# Fitting a nanobody to the helices of a SPASM domain protein

A leucine sat at the heart of the site, on a helix where several loops of the starting nanobody converged. The target was a bacterial SPASM domain-containing protein, and the site combined hydrophobic helix faces with histidines, aspartates and a stretch of loop. Every structure and binding outcome described here was computed, not measured.

Target sequence: MVLGDPATEYPSLYRHSNLLDHHPVSAVVPVRPGFLKAVKVAVSLDFAVRLDIGQPDPLLIEELLATLDFYLHQPSVGQPIEFFHGTLLGFYHDQPLSLWTVLGEEPQAVRFVADDGVESGYGRLATTDFAPTIEPMADFESLLDRVLATAQECRNCEFLHSCSGYFKWPLADYDCAGVKRVFGQVRTAALDLRRDIEAARA

Starting nanobody: EVQLVESGGGLVQPGGSLRLSCTASGMFSGAIAMGWYRQAPGNQRELAATIFRGGFKIYADSVKGRFTISRDKNTVYLQMNSLKPEDTAVYYCHLSLFPGGTTSTSYWGQGTQVTVSS

The predicted pose of the binder on its target:
Amino acid sequence: MVLGDPATEYPSLYRHSNLLDHHPVSAVVPVRPGFLKAVKVAVSLDFAVRLDIGQPDPLLIEELLATLDFYLHQPSVGQPIEFFHGTLLGFYHDQPLSLWTVLGEEPQAVRFVADDGVESGYGRLATTDFAPTIEPMADFESLLDRVLATAQECRNCEFLHSCSGYFKWPLADYDCAGVKRVFGQVRTAALDLRRDIEAARA
Amino acid sequence: EVQLVESGGGLVQPGGSLRLSCTASGMFSGAIAMGWYRQAPGNQRELAATIFRGGFKIYADSVKGRFTISRDKNTVYLQMNSLKPEDTAVYYCHLSLFPGGTTSTSYWGQGTQVTVSS
């Protein structure tokens, strides 16, 4: 189930909550001003959540950090909240998963169908500004090489293996300072949790 | 404060089964992980199984394929099948939560004895 504007569309989750009685359902929540309320409602109804993050501005970074705080501290979260869940586990195991994989946008593993019925593997990369010059987009490593060729920030980024250049699309000059704060807090939580769980053997 | 109430321990023959349960209650600010540790006499306490928020599970190598962890809200279960004498231990319910920020805190049950007679 995909929300458009989370601040105004979150009530639709109540209309579809009966679907959860029979099988698990994911709510895709766009990261736009006010999205935290939609996440809280989705969690209260036991939806899995997938954040459609885009390239958040500094105010949205603060709301993302508040949403991470909610994720870490909310009792009874029975379903994942992605970006956070897969990233946390990646840091916990010291085996990072690419954010493209965590968010279900990995080109070689996922197909997208446009309104005209044309199938692609590009997802967020299928905008007019990034209309594929590479078809098929089955070579994720080639995509990553292109990002790294244009984004020196990624080459020196401590989160390269978790992010894989995800936040450099569609605008390659996006300033990652905010999303690095989010990654840093997730990493701190994961490593502290790992220490706590593994040290509890005494 | 968090209270952990364990049940399901006991005496069983090799090859038998037991099901442990643990319910968390009190001033409970969401557990990121709930699970079971065990301590045999003379040994250090070791992880048996844990389940993360969102359903990801970790098992010790010694119990993989025989133990199954599951969680229903504030209750965690450990289904123990094909029990062996080396599974004899006190089993402790454990949870980790973030009371605030990114620092985790552990809580422990009082333990329940599992004895597998040889």
């Amino acid at each position: 189930m995909v929300l458009g504007d989370p601040a105004t569309e979150y009530p639709s989750l109540y209309r579809h909550s009966n679907l959860l009685d029979h099988h698990p359902v994911s709510a895709v929540v766009p990261v736009r001003p006010g999205f935290l309320k939609a996440v809280k409602v989705a969690v209260s109804l036991d939806f899995a959540v997938r954040l459609d993050i885009g390239q958040p501005d500094p105010l949205l970074i603060e709301e993302l950090l508040a949403t991470l705080d909610f994720y870490l501290h909310q009792p009874s979260v029975g379903q994942p909240i992605e970006f956070f869940h897969g990233t946390l586990l990646g840091f916990y195991h010291d085996q990072p998963l690419s954010l493209w994989t965590v968010l279900g946008e990995e080109p070689q593993a996922v197909r997208f169908v446009a309104d005209d019925g044309v199938e692609s593997g590009y997802g967020r990369l299928a905008t007019t500004d990034f209309a594929p010059t590479i078809e098929p987009m089955a070579d994720f490593e080639s995509l990553l090489d292109r990002v790294l060729a244009t984004a020196q920030e990624c080459r020196n980024c401590e989160f390269l293996h978790s992010c894989s250049g995800y936040f450099k699309w569609p605008l390659a000059d996006y300033d990652c300072a905010g999303v690095k704060r989010v990654f840093g807090q997730v990493r701190t939580a994961a490593l502290d949790l790992r220490r706590d769980i593994e040290a509890a053997r005494a | 404060e968090v209270q952990l109430v364990e049940s399901g321990g006991g005496l069983v023959q090799p090859g038998g089964s037991l099901r442990l349960s643990c319910t968390a209650s009190g001033m409970f600010s969401g557990a990121i992980a709930m699970g079971w540790y065990r301590q045999a006499p003379g040994n250090q306490r070791e992880l048996a199984a844990t389940i993360f928020r969102g359903g990801f599970k970790i098992y010790a190598d010694s119990v993989k394929g025989r133990f199954t962890i599951s969680r229903d809200k504030n209750t965690v279960y450990l289904q123990m099948n094909s029990l062996k004498p080396e599974d004899t231990a006190v089993y402790y319910c454990h949870l980790s939560l973030f009371p605030g920020g990114t620092t985790s805190t552990s809580y422990w049950g009082q333990g329940t004895q599992v004895t597998v007679s040889s």

Numbering runs sequentially along each chain, with no antibody scheme, which makes that leucine the target's L193. Each mutant was built on the current lead, the best design so far, and compared with it. Replaced residues always belonged to the nanobody.

## CDR2 and the hydrophobic helix faces

The first mutant was G30L+F52A+F56L. G30 grazed the target's L72–P75 stretch, F52 lay against L89, Y92, L193 and I197, and F56 met L89 and H93. Predicted engagement with the target faded sharply, and no reliable binding arrangement emerged. Losing the aromatic rings may have stripped away hydrophobic cover, but the leucine at 30 could also have been responsible.

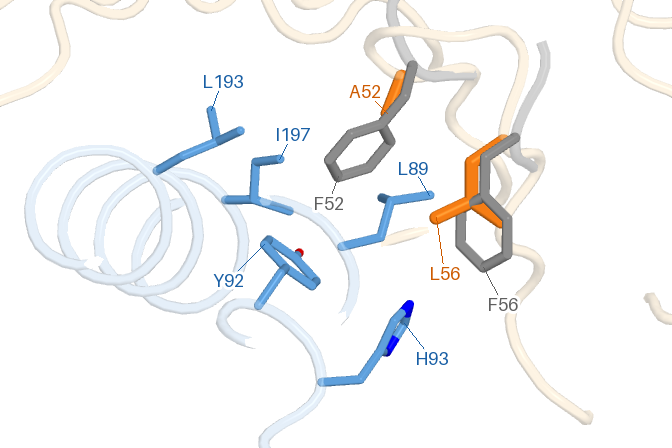
F56L and F52A overlaid on the earlier pose near L89, Y92, H93, L193 and I197, with old side chains gray, new ones orange and target residues blue. Each close-up shows one of several predicted models, with close polar atoms joined by dashes; some don't hold up in repeat predictions, and the text doesn't count them.

In I32F+F52R+S104Y, F52 changed along with I32, which touched the target's L193, and S104, which touched L193 and hydrogen-bonded to D192. Introducing these gave much looser predicted binding, with no dependable placement. A charged arginine seemed ill suited to the greasy surface under F52, although its effect was not isolated.

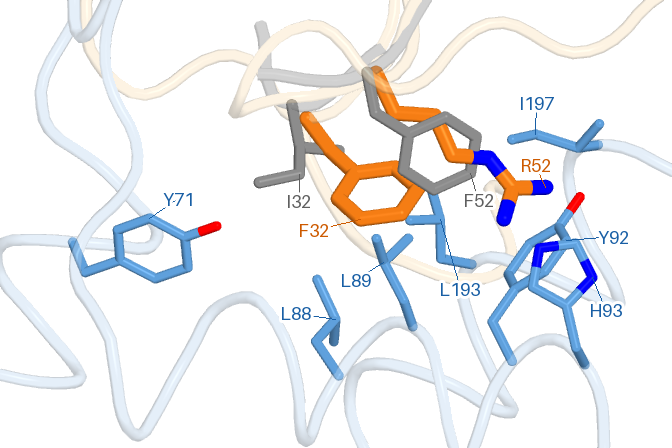
F52R and I32F overlaid on the earlier pose near the target's Y71, L88, L89, Y92 and L193.

## The bases of CDR3 and CDR1

S96T added a methyl group to a CDR3 serine that only skimmed the target's L193, D196 and I197. It seemed to leave predicted affinity about where it was, and was not kept. T96 rested against L193, and the nanobody's G30 gained a backbone hydrogen bond with P75, but these contacts brought no clear benefit.

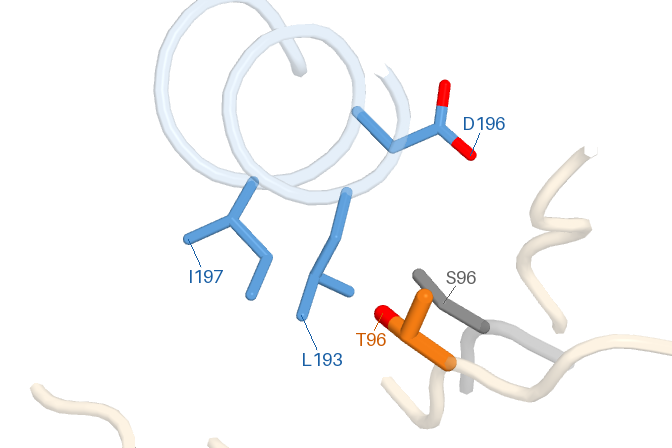
S96T beside the target's L193, D196 and I197.

G30Y put a large ring on the CDR1 glycine that brushed the target's L72–P75 stretch. This mutant's predicted engagement fell steeply, and it could not be positioned reliably. Glycine takes little room and permits unusual backbone angles, and CDR1 may have needed either property here.

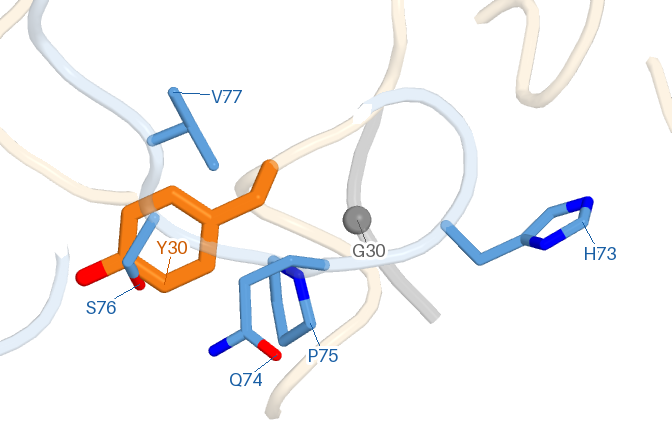
G30Y overlaid on the earlier pose beside the target's H73 to V77.

G30R+S96N+T102I revisited both lightly contacting positions and also replaced T102, which leaned on the target's Q185, T188 and A189. Predicted binding became far looser, without a trustworthy model of the complex. This fitted a need for glycine at 30, though the other replacements could have contributed. The starting design remained the current lead.

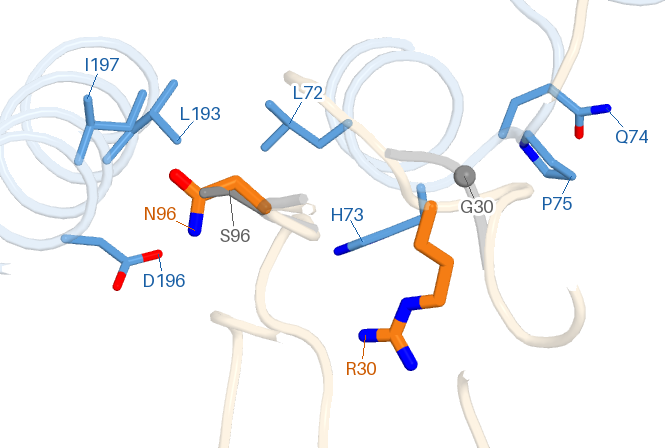
G30R and S96N overlaid on the earlier pose near the target's L72 to P75, L193, D196 and I197.

## The histidines and the neighbouring loop

F56Y added a hydroxyl to the CDR2 ring lying against the target's L89 and H93. Predicted affinity came out higher, and this mutant became the current lead. Y56 kept both contacts and hydrogen-bonded to H93, probably because tyrosine offered a polar partner without giving up the ring. Elsewhere, the nanobody's S106 gained a backbone bond to D196, while I32 left L193 and S104 lost its bond to the D192 backbone.

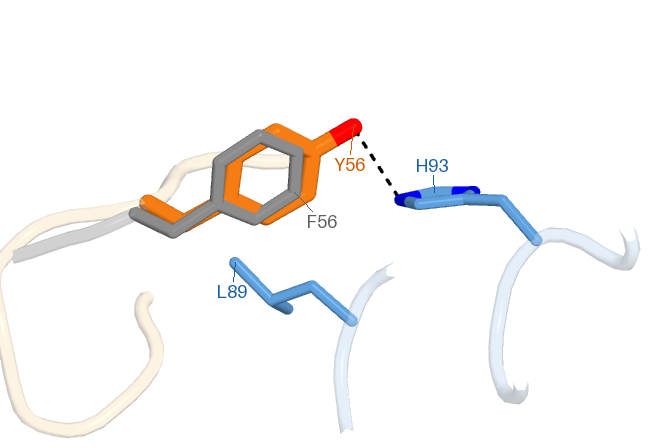
F56Y beside the target's L89 and H93.

R53F replaced a CDR2 arginine that hydrogen-bonded to the backbone of the target's Y71 and V77 and lay along Y71, V77 and G78. Engagement was predicted to weaken drastically, and no convincing complex formed. Backbone carbonyls accept hydrogen bonds, which arginine can donate and a phenyl ring cannot, so the replacement likely removed an anchor.

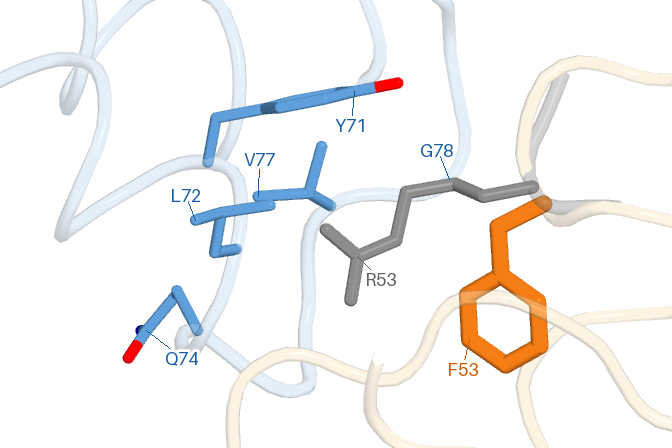
R53F overlaid on the earlier pose near the target's Y71, L72, Q74, V77 and G78.

R53K+Y56L+T105N changed that same arginine, the tyrosine bonded to the target's H93, and a threonine that glanced off D196. Together they gave much looser predicted binding and an uncertain placement. Lysine kept the charge but lacked arginine's broad hydrogen-bonding head, and leucine could not bond to H93. Either loss might have mattered, as might the change at 105.

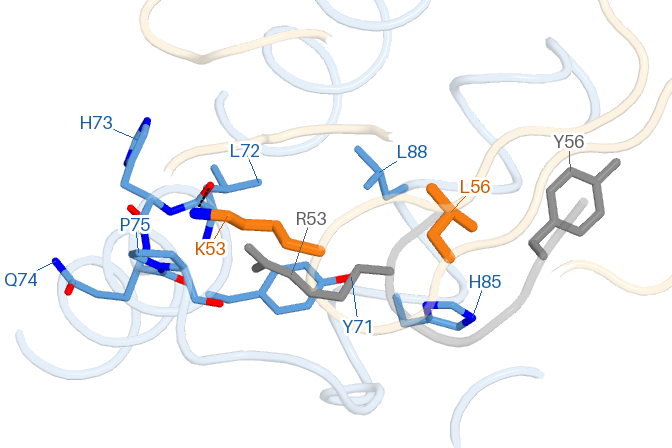
R53K and Y56L, with the target's Y71 to P75, H85 and L88.

G101R gave a long side chain to a CDR3 glycine whose backbone hydrogen-bonded to the target's H73. It appeared to leave predicted affinity lower. R101 merely brushed H73, the backbone bond passed to the nanobody's G100, and S106 lost its bond to D196. The loop had apparently shifted to accommodate the arginine.

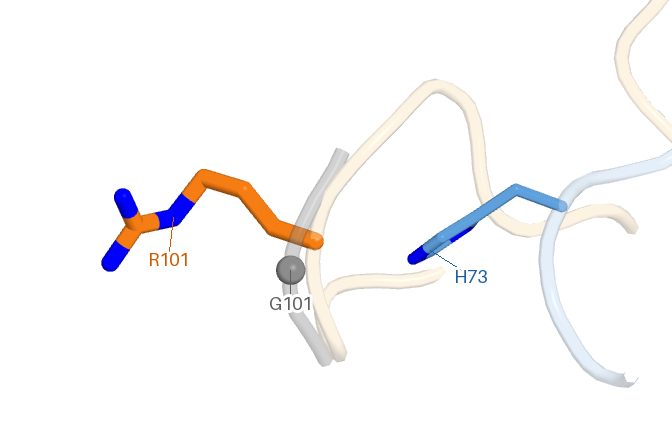
G101R beside the target's H73.

Y56K exchanged the ring against the target's L89 and H93 for a flexible, charged chain. Predicted engagement dropped steeply, leaving no credible bound arrangement. Lysine can donate hydrogen bonds too, so the result suggested that this position also needed the flat surface shared by phenylalanine and tyrosine.

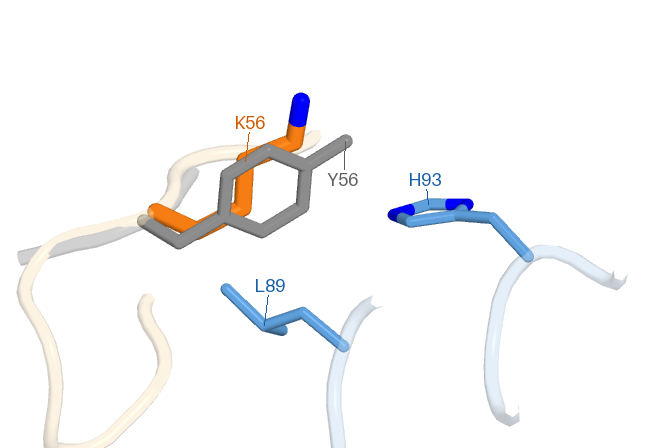
Y56K overlaid on the earlier pose beside the target's L89 and H93.

I32V+R53Y+G101L altered I32, by then touching the target's L72, along with the arginine bonded to Y71 and V77 and the glycine bonded to H73. Modelled binding was far looser, with no secure placement. Other single replacements at 53 and 101 had already fared poorly, making those positions the likelier causes. The F56Y design remained the current lead.

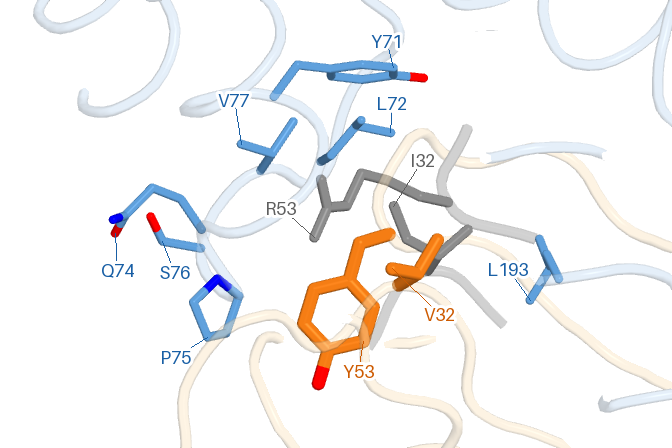
R53Y and I32V near the target's Y71, L72, Q74 to V77 and L193.

## Around L193 and D196

S96V replaced a serine that, in the current lead, hydrogen-bonded to the target's D196. Predicted affinity rose, and the replacement was carried forward. V96 nestled against L193 and D196, and the nanobody's I32 returned to L193, although S104 lost close contact with both and S106 lost its backbone bond to D196. Similarly shaped threonine had made little difference on the starting design, so a fully nonpolar side chain may have suited L193 better.

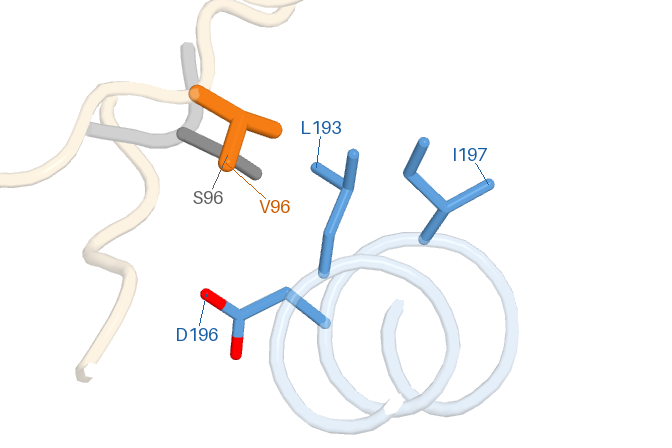
S96V beside the target's L193, D196 and I197.

F52L+P99S+S106L changed the ring spanning the target's L89, Y92, L193 and I197, plus residues that lightly touched H73 and D196, respectively. Predicted engagement faded greatly. L52 reached only L193, S99 made no lasting contact, L106 met D196, and the nanobody's T50 came to touch I197. Leucine's narrower coverage offered a plausible reason, though losing proline could also have loosened CDR3.

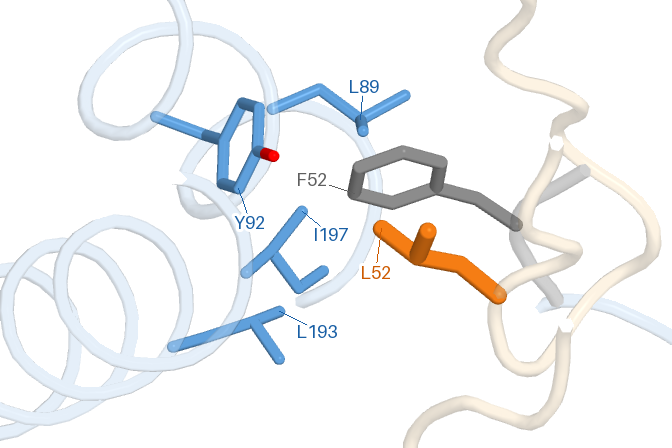
F52L among the target's L89, Y92, L193 and I197.

A31L enlarged a CDR1 alanine that had no persistent contact with the target. Introducing it gave looser predicted binding. L31 only skimmed the target's Q74 and S76, while the nanobody's G30 gained a backbone bond with H73. These contacts did not explain the decline.

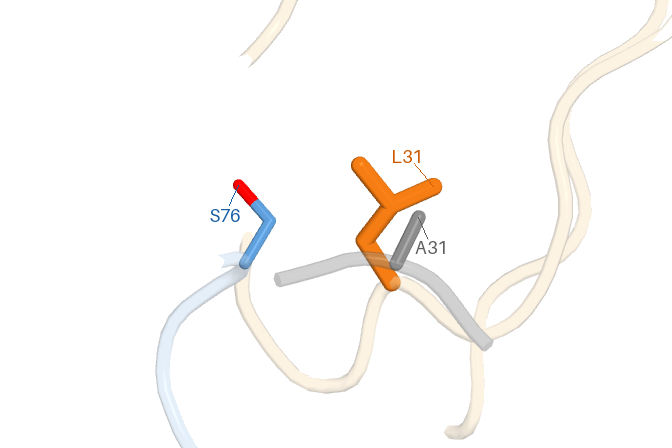
A31L beside the target's S76.

In I32F+I58E+S104T, the outgoing I32 touched the target's L193, I58 lay against Y92 and H93, and S104 hydrogen-bonded to D192 and D196. The combination raised predicted affinity and became the current lead. F32 spanned Y71, L72, L88 and L193, and E58 hydrogen-bonded to Y92. T104 kept the serine's bonds while pressing against D192 and L193. The nanobody's S106 also bonded to D196, and F52 lost contact with I197.

Fuller hydrophobic filling and new polar contacts may both have helped, but no replacement could be credited alone. I32F had also appeared in the poorly performing I32F+F52R+S104Y, a reminder that a combination's outcome need not describe each member.

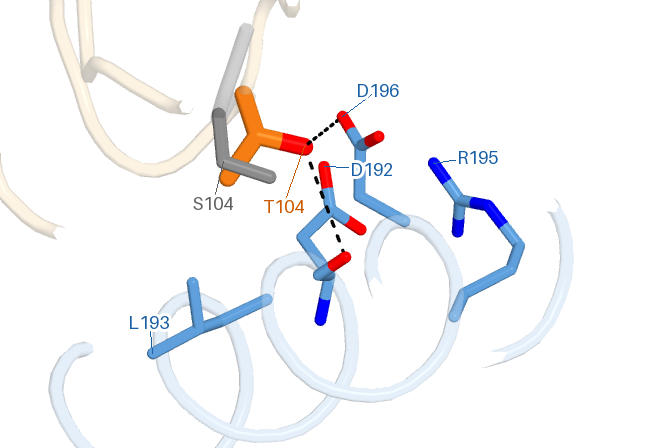
S104T beside the target's D192, L193, R195 and D196.

## What this target wants from a binder

The best design overall carried I32F+F56Y+I58E+S96V+S104T. It was predicted to bind far better than the starting nanobody, with a confidently modelled interface.

Final nanobody: EVQLVESGGGLVQPGGSLRLSCTASGMFSGAFAMGWYRQAPGNQRELAATIFRGGYKEYADSVKGRFTISRDKNTVYLQMNSLKPEDTAVYYCHLVLFPGGTTTTSYWGQGTQVTVSS

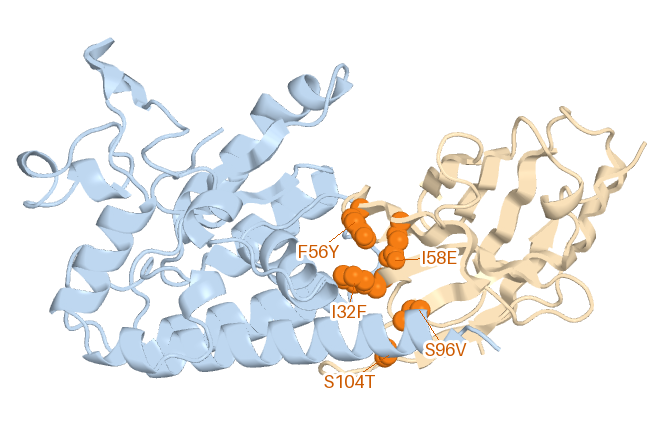
The whole final complex, with the target pale blue, the nanobody pale orange and side chains that differ from the start as orange spheres.

The predictions favored hydrophobic cover around the target's L193, supplied by the nanobody's F32, F52 and V96, with F98 over L72 and A189. Around that core, they favored matched hydrogen-bonding partners: tyrosine at 56 for H93, arginine at 53 for the backbone near Y71, and a small hydroxyl side chain at 104 for D192 and D196. Support for F32, E58 and T104 came only as a set. The nanobody's Y37, R45 and W108, never varied, held the helix end around A200.

The predictions disfavored bulky replacements for the glycines at 30 and 101, leucine at 31, lysine at 56 and giving up arginine at 53. Every mutant lacking F52 also fared badly, though always with other replacements present. Overall, the models preferred keeping the CDR2 rings and arginine while refining the fit around them.